# Editing an antibody Fv against a Bradyrhizobium DUF6894 protein

The target is a DUF6894 domain-containing protein from an unclassified Bradyrhizobium: MPRYSFHLNRNDKAALDIAGLTFLDHQAAWEEATMACGEMIRTIDGHLQPGAGWRMEVTDEAGKLIYRLRFIAESFE

The starting Fv, with each chain numbered sequentially: VH: EVKLLESGPGLVAPSESLSITCTISGFSHKLYGASWIRQPPGKGLEWLGVISAEGKTNFNSLFKSRLSITRDNSKSQVFLEMDSLQTDDTAMYYCAKHLFNKIMQYWGQGTSVTVSS VL: EIVMTQSPKFMSTSIGDRVNITCKATQNVGEFVTWYQQKPGQSPQALIFLADERFTGVPARFTGSGSGTDFTLTINNVKSEDLADYFCLQNYNGIGTFGSGTKLEIK

Co-folded model of the target and the binder:
């Protein structure tokens, strides 16, 4: 079964990685990343400052980016 | 809602082993680490070790020779084994779930372990 | 081994005051510091992660700052419910280290 890595980043600062987990296919890895993003969004609920952003990226064993989720706060006045 | 519950023996005789199970609920993925922490009565927090999402372990060097941490993702459980307990191992023992491998967010209520003859 | 030196060990303060609690790491730990509150008889509760991010549900009067080796938890407008022990944690290299703790008392 193929292996995938998961990269969680806050802007250009903190990088949090989980490397080399086995999933059936790309879709299974995407679903897992999506569930983890749901938890992360609830962790920062109401505190995401304008201009700040978080990014989840999924890569295959060769390091090819296959999935990216971004959430960004913007204010307009 | 993420919840953690520690289950342990309560009382352990000196020189015997400790086994504690942490059951984690309220989420549906495996992209998380888990740590074990203890707190002796009236004292601060001592980090014991971690098991990563990848299944890799790291231990506090003071306890490394006596500790084992394992996980069962199918049951969302993490296990602590500690050997050769002495009276100064009396403490509240906590498990904690990380966001990913590093952000230690959710703690259990703890389980009290007393080492006494 | 990374040591977290936390100060002060004890602090007595009045409602409405501003309190600063510091942790110094013996090595650069980037932003991988988490702050916890432990009320009497309770397990620790997470306040701040990645040095300056509040966890959901944490009041805005709690703020975190710092990077590298010097970290501060600030409690603005202290309330009676803030009576607790406070701890920092670093886990930069996969091995965690707690500060020794700060006992906050309310006059």
């Amino acid at each position: 079964m193929p292996r995938y890595s998961f990269h969680l980043n806050r802007n250009d600062k903190a990088a949090l990685d989980i490397a080399g987990l086995t999933f059936l296919d790309h879709q299974a890895a995407w679903e897992e990343a999506t569930m983890a993003c749901g938890e992360m969004i609830r962790t920062i609920d109401g505190h995401l400052q304008p201009g700040a952003g978080w990014r989840m990226e999924v890569t295959d064993e060769a390091g090819k980016l296959i999935y990216r989720l971004r959430f960004i706060a913007e204010s307009f006045e | 809602e993420v919840k953690l519950l520690e289950s342990g023996p309560g009382l352990v005789a000196p020189s015997e082993s400790l086994s504690i199970t942490c059951t984690i609920s309220g989420f549906s993925h495996k992209l998380y680490g888990a740590s074990w922490i203890r707190q002796p009565p009236g004292k601060g927090l001592e980090w014991l070790g971690v098991i990563s999402a990848e299944g890799k372990t790291n231990f506090n060097s003071l306890f490394k020779s006596r500790l084992s941490i394992t996980r069962d993702n199918s049951k969302s459980q993490v296990f602590l084994e500690m050997d050769s307990l002495q009276t100064d191992d009396t403490a509240m023992y906590y498990c904690a779930k990380h966001l990913f491998n590093k952000i230690m967010q959710y703690w259990g209520q703890g389980t009290s372990v007393t080492v006494s003859s | 081994e990374i040591v977290m030196t936390q100060s002060p060990k004890f602090m007595s303060t009045s409602i409405g005051d501003r309190v600063n609690i510091t942790c110094k790491a013996t090595q650069n730990v980037g932003e991988f510091v988490t702050w916890y509150q432990q009320k009497p008889g309770q397990s620790p509760q997470a306040l701040i992660f990645l040095a300056d991010e509040r966890f959901t549900g944490v009041p805005a009067r709690f703020t975190g700052s710092g990077s590298g080796t010097d970290f501060t938890l600030t409690i603005n407008n202290v309330k009676s419910e803030d009576l607790a022990d406070y701890f920092c944690l670093q886990n930069y290299n996969g091995i965690g280290t707690f500060g020794s703790g700060t006992k906050l008392e309310i006059k």

All structures and binding effects here are computed rather than measured, and may be mistaken.

## Light L50→G

Light L50, in CDR-L2, rests against target R10, A14 and W54, and its backbone hydrogen-bonds to that arginine. With L50→G in place, the target is predicted to be engaged better than by the starting design.

Glycine gives up the packing, and its backbone bonds to target K13 instead, while light E31 gains a bond to target A14's backbone. Removing the side chain may let neighboring loops settle differently. This candidate becomes the reference, the design that receives new edits.

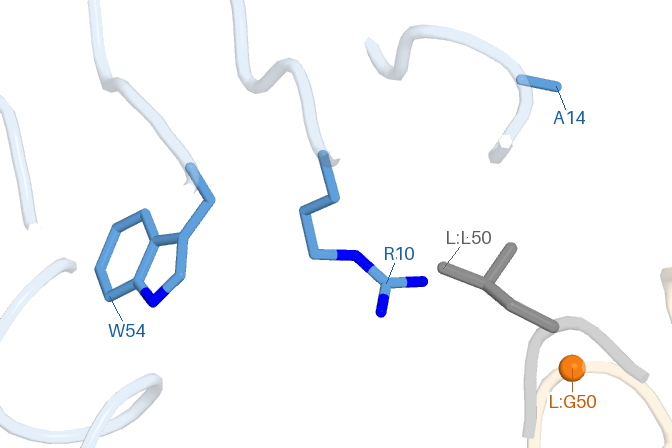
Light L50→G, with the old side chain gray, the new residue orange, and target R10, A14 and W54 blue. Dashes in these pictures mark polar contacts in a single prediction; the text follows the consensus of the predictions, so the two can differ.

## Heavy F27→L, L99→F and I103→S

Heavy F27 grazes target E39, heavy L99 lies against target E39 and M40, and heavy I103 has no stable contact. Here the edits lower predicted binding.

Heavy L27 meets target E39, heavy F99 meets target L8 and M40, and heavy S103 stays free. Light-chain contacts with target A14 disappear, which may contribute, but no edit can be blamed individually.

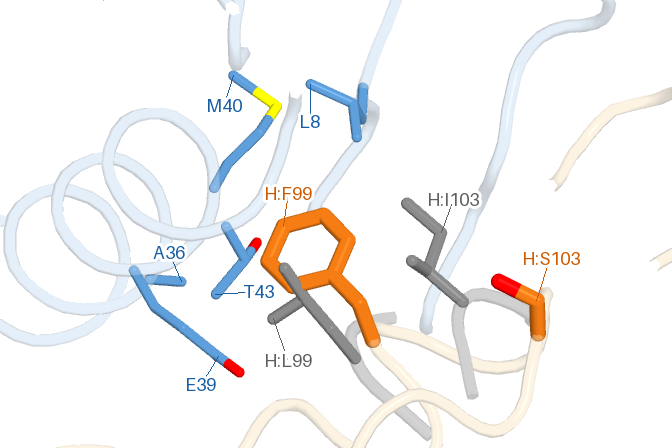
Heavy L99→F and I103→S with target L8, E39 and M40.

## Heavy L99→S

Heavy L99, in CDR-H3, touches the target helix at E39 and M40. In the L99→S variant, predicted recognition of the target is far poorer than in the reference.

No reliable bound structure emerges. Small, polar serine probably cannot replace leucine's hydrophobic packing.

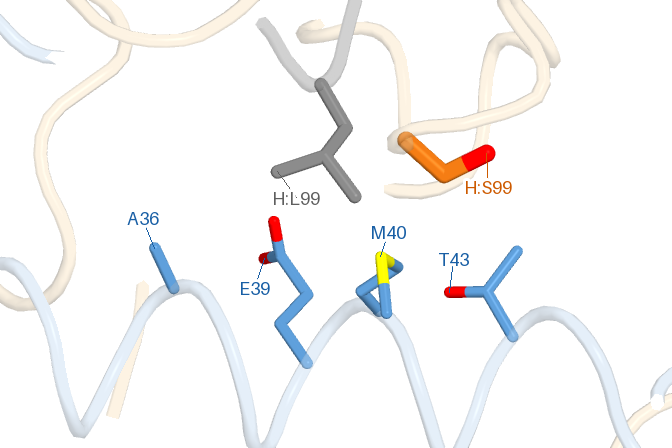
Heavy L99→S with target A36, E39, M40 and T43.

## Heavy H29→F and K30→R, light F32→N

In CDR-H1, heavy H29 touches target E32, M35 and A36 and hydrogen-bonds to target E39, while heavy K30's backbone bonds to target E32. Light F32 covers target A14 and L16. With these edits in place, the target is predicted to be engaged far worse than by the reference.

The complex is too uncertain to interpret. Phenylalanine lacks histidine's hydrogen-bonding groups and asparagine offers little nonpolar surface, but the edits' effects cannot be separated.

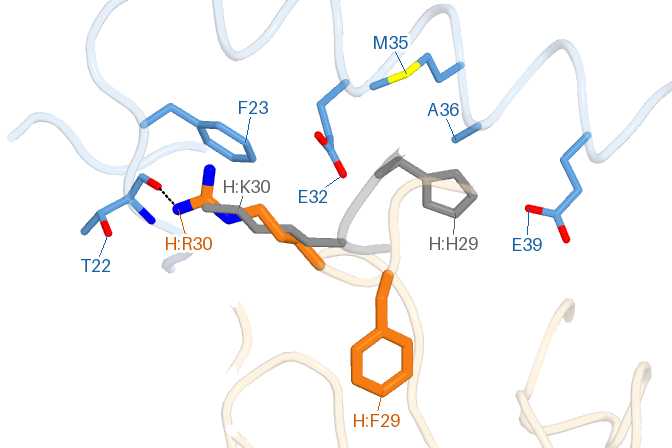
Heavy H29→F and K30→R with target F23, E32, M35 and E39.

## Heavy L99→F and F100→V, light E31→W

Heavy L99 contacts target E39 and M40, and heavy F100 nestles among target F6, L8, L16, D17, I18 and M56. Light E31 meets target K13 and A14. Here the edits sharply lower computed binding.

Heavy F99 adds target L8 and A36, but heavy V100 keeps only target L16 and I18, and light W31 only target K13. Losing the ring at heavy 100 is a plausible cause, though it is not tested alone.

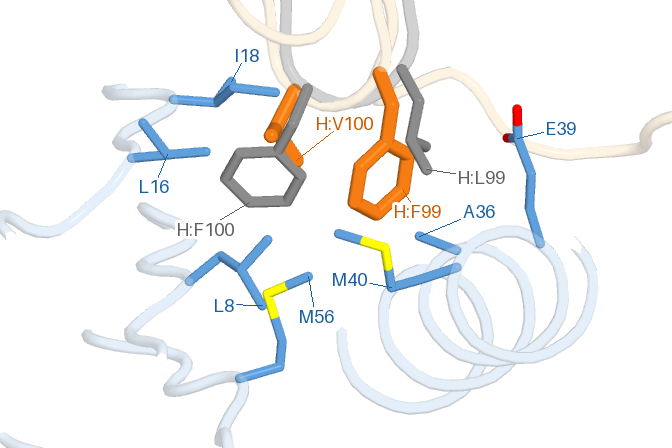
Heavy L99→F and F100→V with target L8, L16, I18, M40 and M56.

## Light F55→D

Light F55, in CDR-L2, leans on target T43. In the F55→D variant, modelled recognition is poorer than in the reference.

Aspartate finds no lasting partner, and heavy F100 loses target F6 and D17. The light-chain ring may help seat the whole Fv.

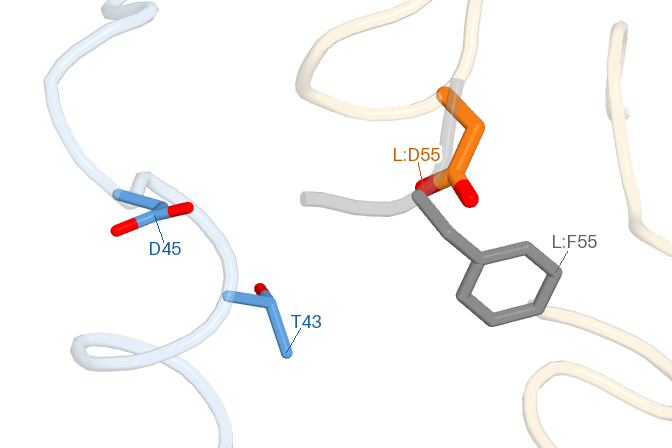
Light F55→D with target T43 and D45.

## Heavy H29→R and L99→F, light D52→L

Heavy H29 lies along target E32, M35, A36 and E39, heavy L99 touches target E39 and M40, and light D52 forms a salt bridge with target K13. With these edits in place, the target is predicted to be engaged better than by the reference.

Heavy F99 spans target L8, A36, E39, M40 and I44. Heavy R29's backbone and neighboring heavy S28 hydrogen-bond to target E32, while light L52 only brushes target K13. Fuller hydrophobic packing may outweigh the lost salt bridge, but heavy L99→F also appears in losing candidates, so credit belongs to the combination. All three edits carry forward into the new reference.

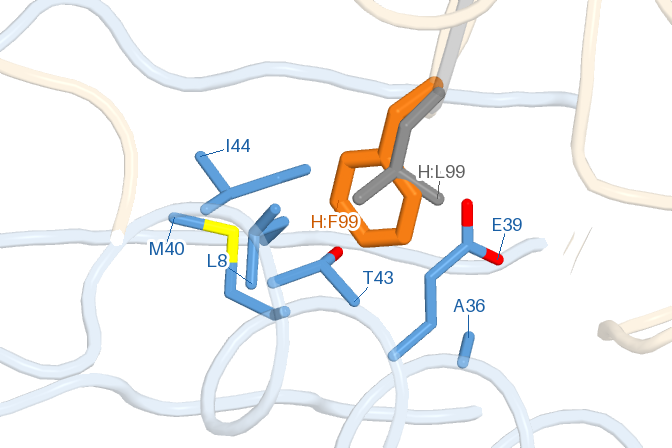
Heavy L99→F with target L8, A36, E39, M40 and I44.

## Heavy Y106→S, light E31→D and F49→L

Heavy Y106 rests on target T43, light E31 skims target K13 and A14, and light framework residue F49 contacts target I44. Here the edits lower predicted binding.

Light D31 gains a salt bridge to target K13, but light E53 loses its bridge to target R10. Heavy S106 loses contact, and light L49 hardly reaches target T43. Removing the aromatic rings probably costs more than the new contacts return.

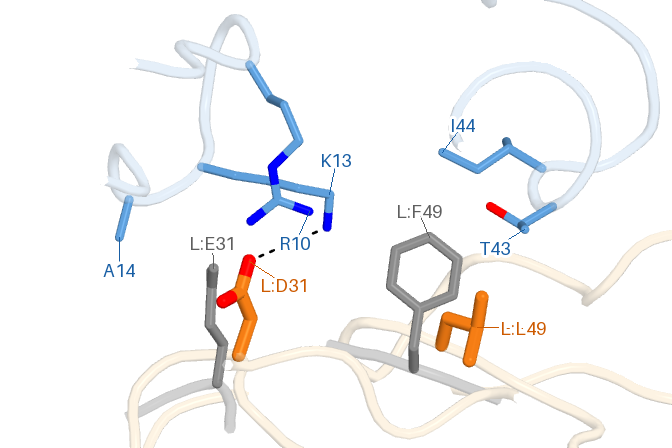
Light E31→D and F49→L with target R10, K13, T43 and I44.

## Heavy F100→L, light F49→D and R54→F

Heavy F100 sits among target F6, L8, L16, I18 and M56. Light F49 touches target I44, and light R54 grazes target I44 and H47. In this variant, predicted recognition is far poorer than in the reference.

Light F54 settles against target T43 and I44, but heavy L100 misses target F6 and M56, and light D49 makes no stable contact. Either loss of hydrophobic packing could explain the drop.

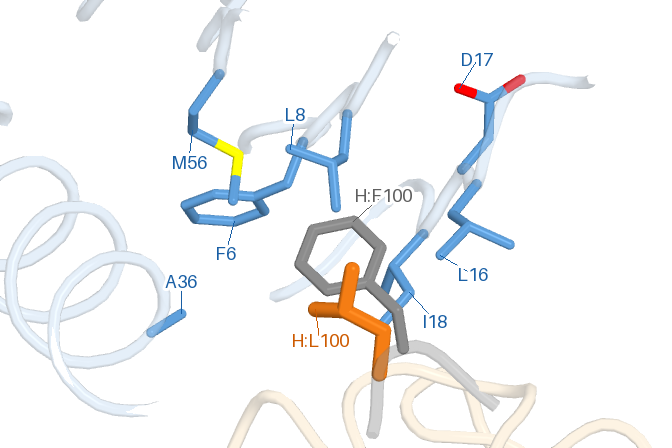
Heavy F100→L with target F6, L8, L16, I18 and M56.

## Heavy Q105→E

Heavy Q105, in CDR-H3, hydrogen-bonds to both the side chain and backbone of target T43. With Q105→E in place, the target is expected to be engaged worse than by the reference.

The bond to the side chain survives, but the bond to the backbone goes. The likely reason is that glutamine's amide can donate a hydrogen bond, whereas charged glutamate only accepts.

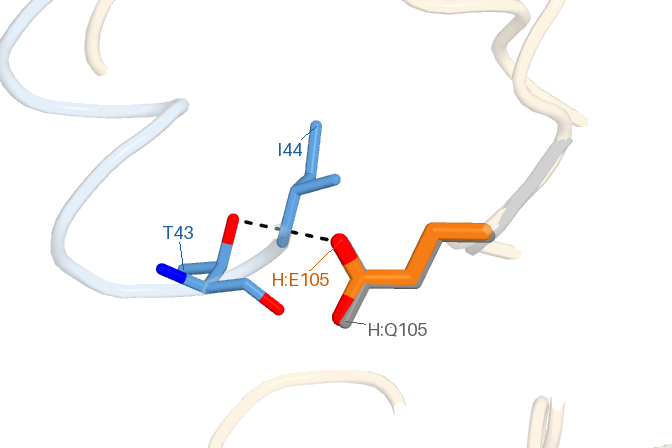
Heavy Q105→E with target T43 and I44.

## Heavy I103→E

In this reference, heavy I103 lies against target I44. Here I103→E greatly lowers predicted binding.

Glutamate forms a salt bridge with target R10, yet heavy F99, Q105 and Y106 lose contacts around target T43 and I44. The new pairing may pull CDR-H3 away from the helix.

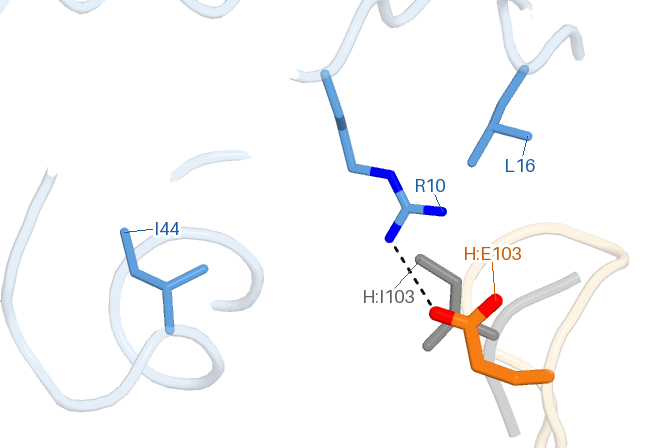
Heavy I103→E with target R10, L16 and I44.

## Heavy L31→F

Heavy L31, in CDR-H1, contacts target F6, I18 and E32. In the L31→F variant, computed recognition is poorer than in the reference.

The ring additionally reaches target A33, A36 and M56, but heavy Q105 loses its hydrogen bonds to target T43. Extra bulk may improve local packing while shifting the rest of the interface.

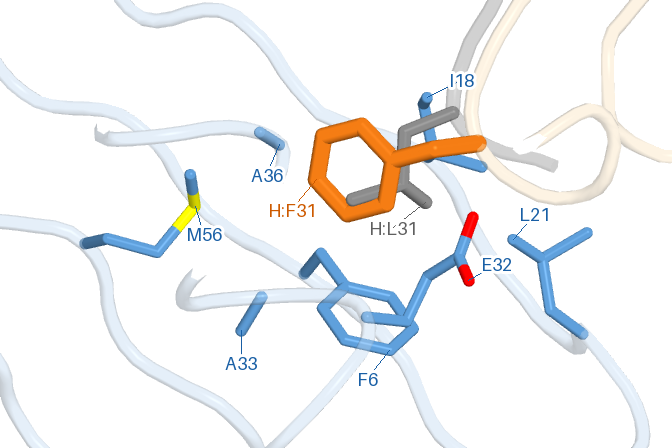
Heavy L31→F with target F6, I18, E32, A33, A36 and M56.

## Light R54→N

Light R54, in CDR-L2, only skirts target I44 and H47. With R54→N in place, the target is predicted to be engaged about as well as by the reference.

Asparagine makes the same glancing contacts, suggesting that neither side chain contributes much. The edit is not kept.

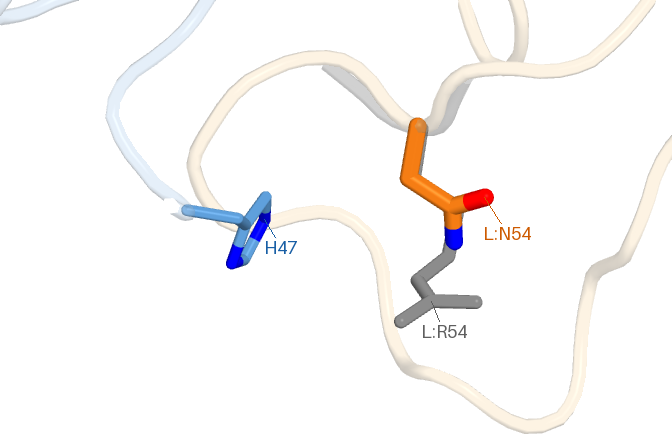
Light R54→N with target H47.

## Heavy F99→E

Heavy F99 fits against target L8, A36, E39, M40 and I44. Here F99→E steeply lowers modelled binding.

The Fv cannot be placed reliably. As with serine, a polar side chain seems ill suited to this largely nonpolar patch, and target E39 may also repel the added charge.

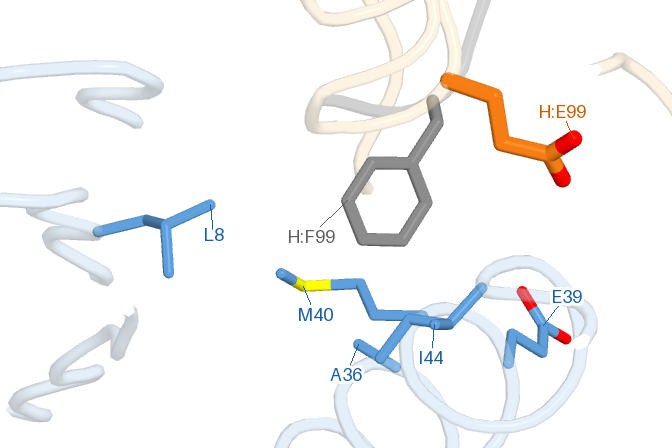
Heavy F99→E with target L8, A36, E39, M40 and I44.

## Heavy R29→I and E54→R, light F55→L

Heavy R29's backbone bonds to target E32. Heavy E54, in CDR-H2, touches target I18 and bonds to target A19's backbone, while light F55 rests on target I44. In this variant, predicted recognition is far poorer than in the reference.

No trustworthy complex results, so contacts cannot explain the drop. One possibility is that arginine cannot replace glutamate as a hydrogen-bond acceptor.

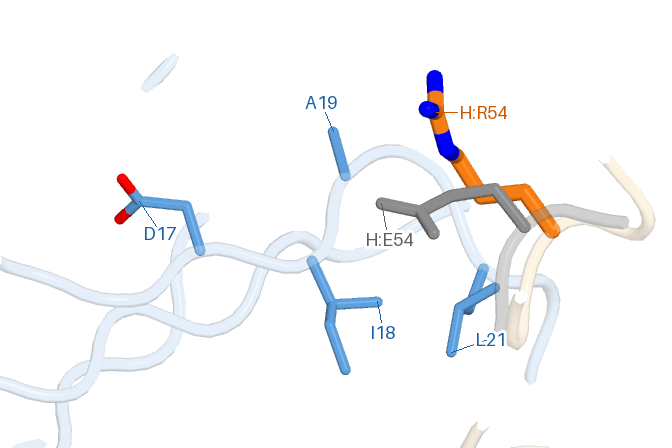
Heavy E54→R, laid onto the reference's pose, with target D17, I18, A19 and L21.

## The final design

The best design overall carries heavy H29→R and L99→F with light L50→G and D52→L. It is predicted to bind better than the start, through a confidently modelled interface.

Its sequence: VH: EVKLLESGPGLVAPSESLSITCTISGFSRKLYGASWIRQPPGKGLEWLGVISAEGKTNFNSLFKSRLSITRDNSKSQVFLEMDSLQTDDTAMYYCAKHFFNKIMQYWGQGTSVTVSS VL: EIVMTQSPKFMSTSIGDRVNITCKATQNVGEFVTWYQQKPGQSPQALIFGALERFTGVPARFTGSGSGTDFTLTINNVKSEDLADYFCLQNYNGIGTFGSGTKLEIK

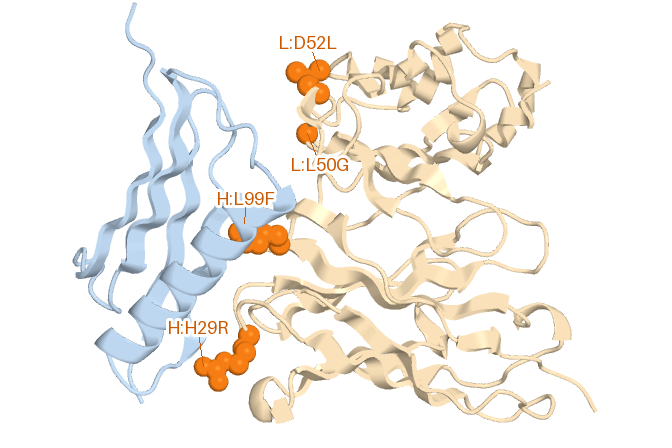
The whole final complex, with the target pale blue, the binder pale orange, and side chains that differ from the start as orange spheres.

## What this target wants

The predictions favor a hydrophobic center in CDR-H3: a large nonpolar side chain at heavy 99 against target L8 and M40, and probably phenylalanine at heavy 100, where smaller residues miss target F6 and M56. Around target T43 and I44, they favor nonpolar heavy I103, the amide of heavy Q105 and the ring of light F55. Support for aromatic heavy Y106 and light F49 comes only from combined edits.

Size needs restraint elsewhere: glycine is preferred to leucine at light 50, and leucine to phenylalanine at heavy 31. Light 54 accepts arginine or asparagine. The predictions argue against serine at heavy 99 and against acidic residues at heavy 99, 103 and 105 or light 55, even when a new salt bridge forms.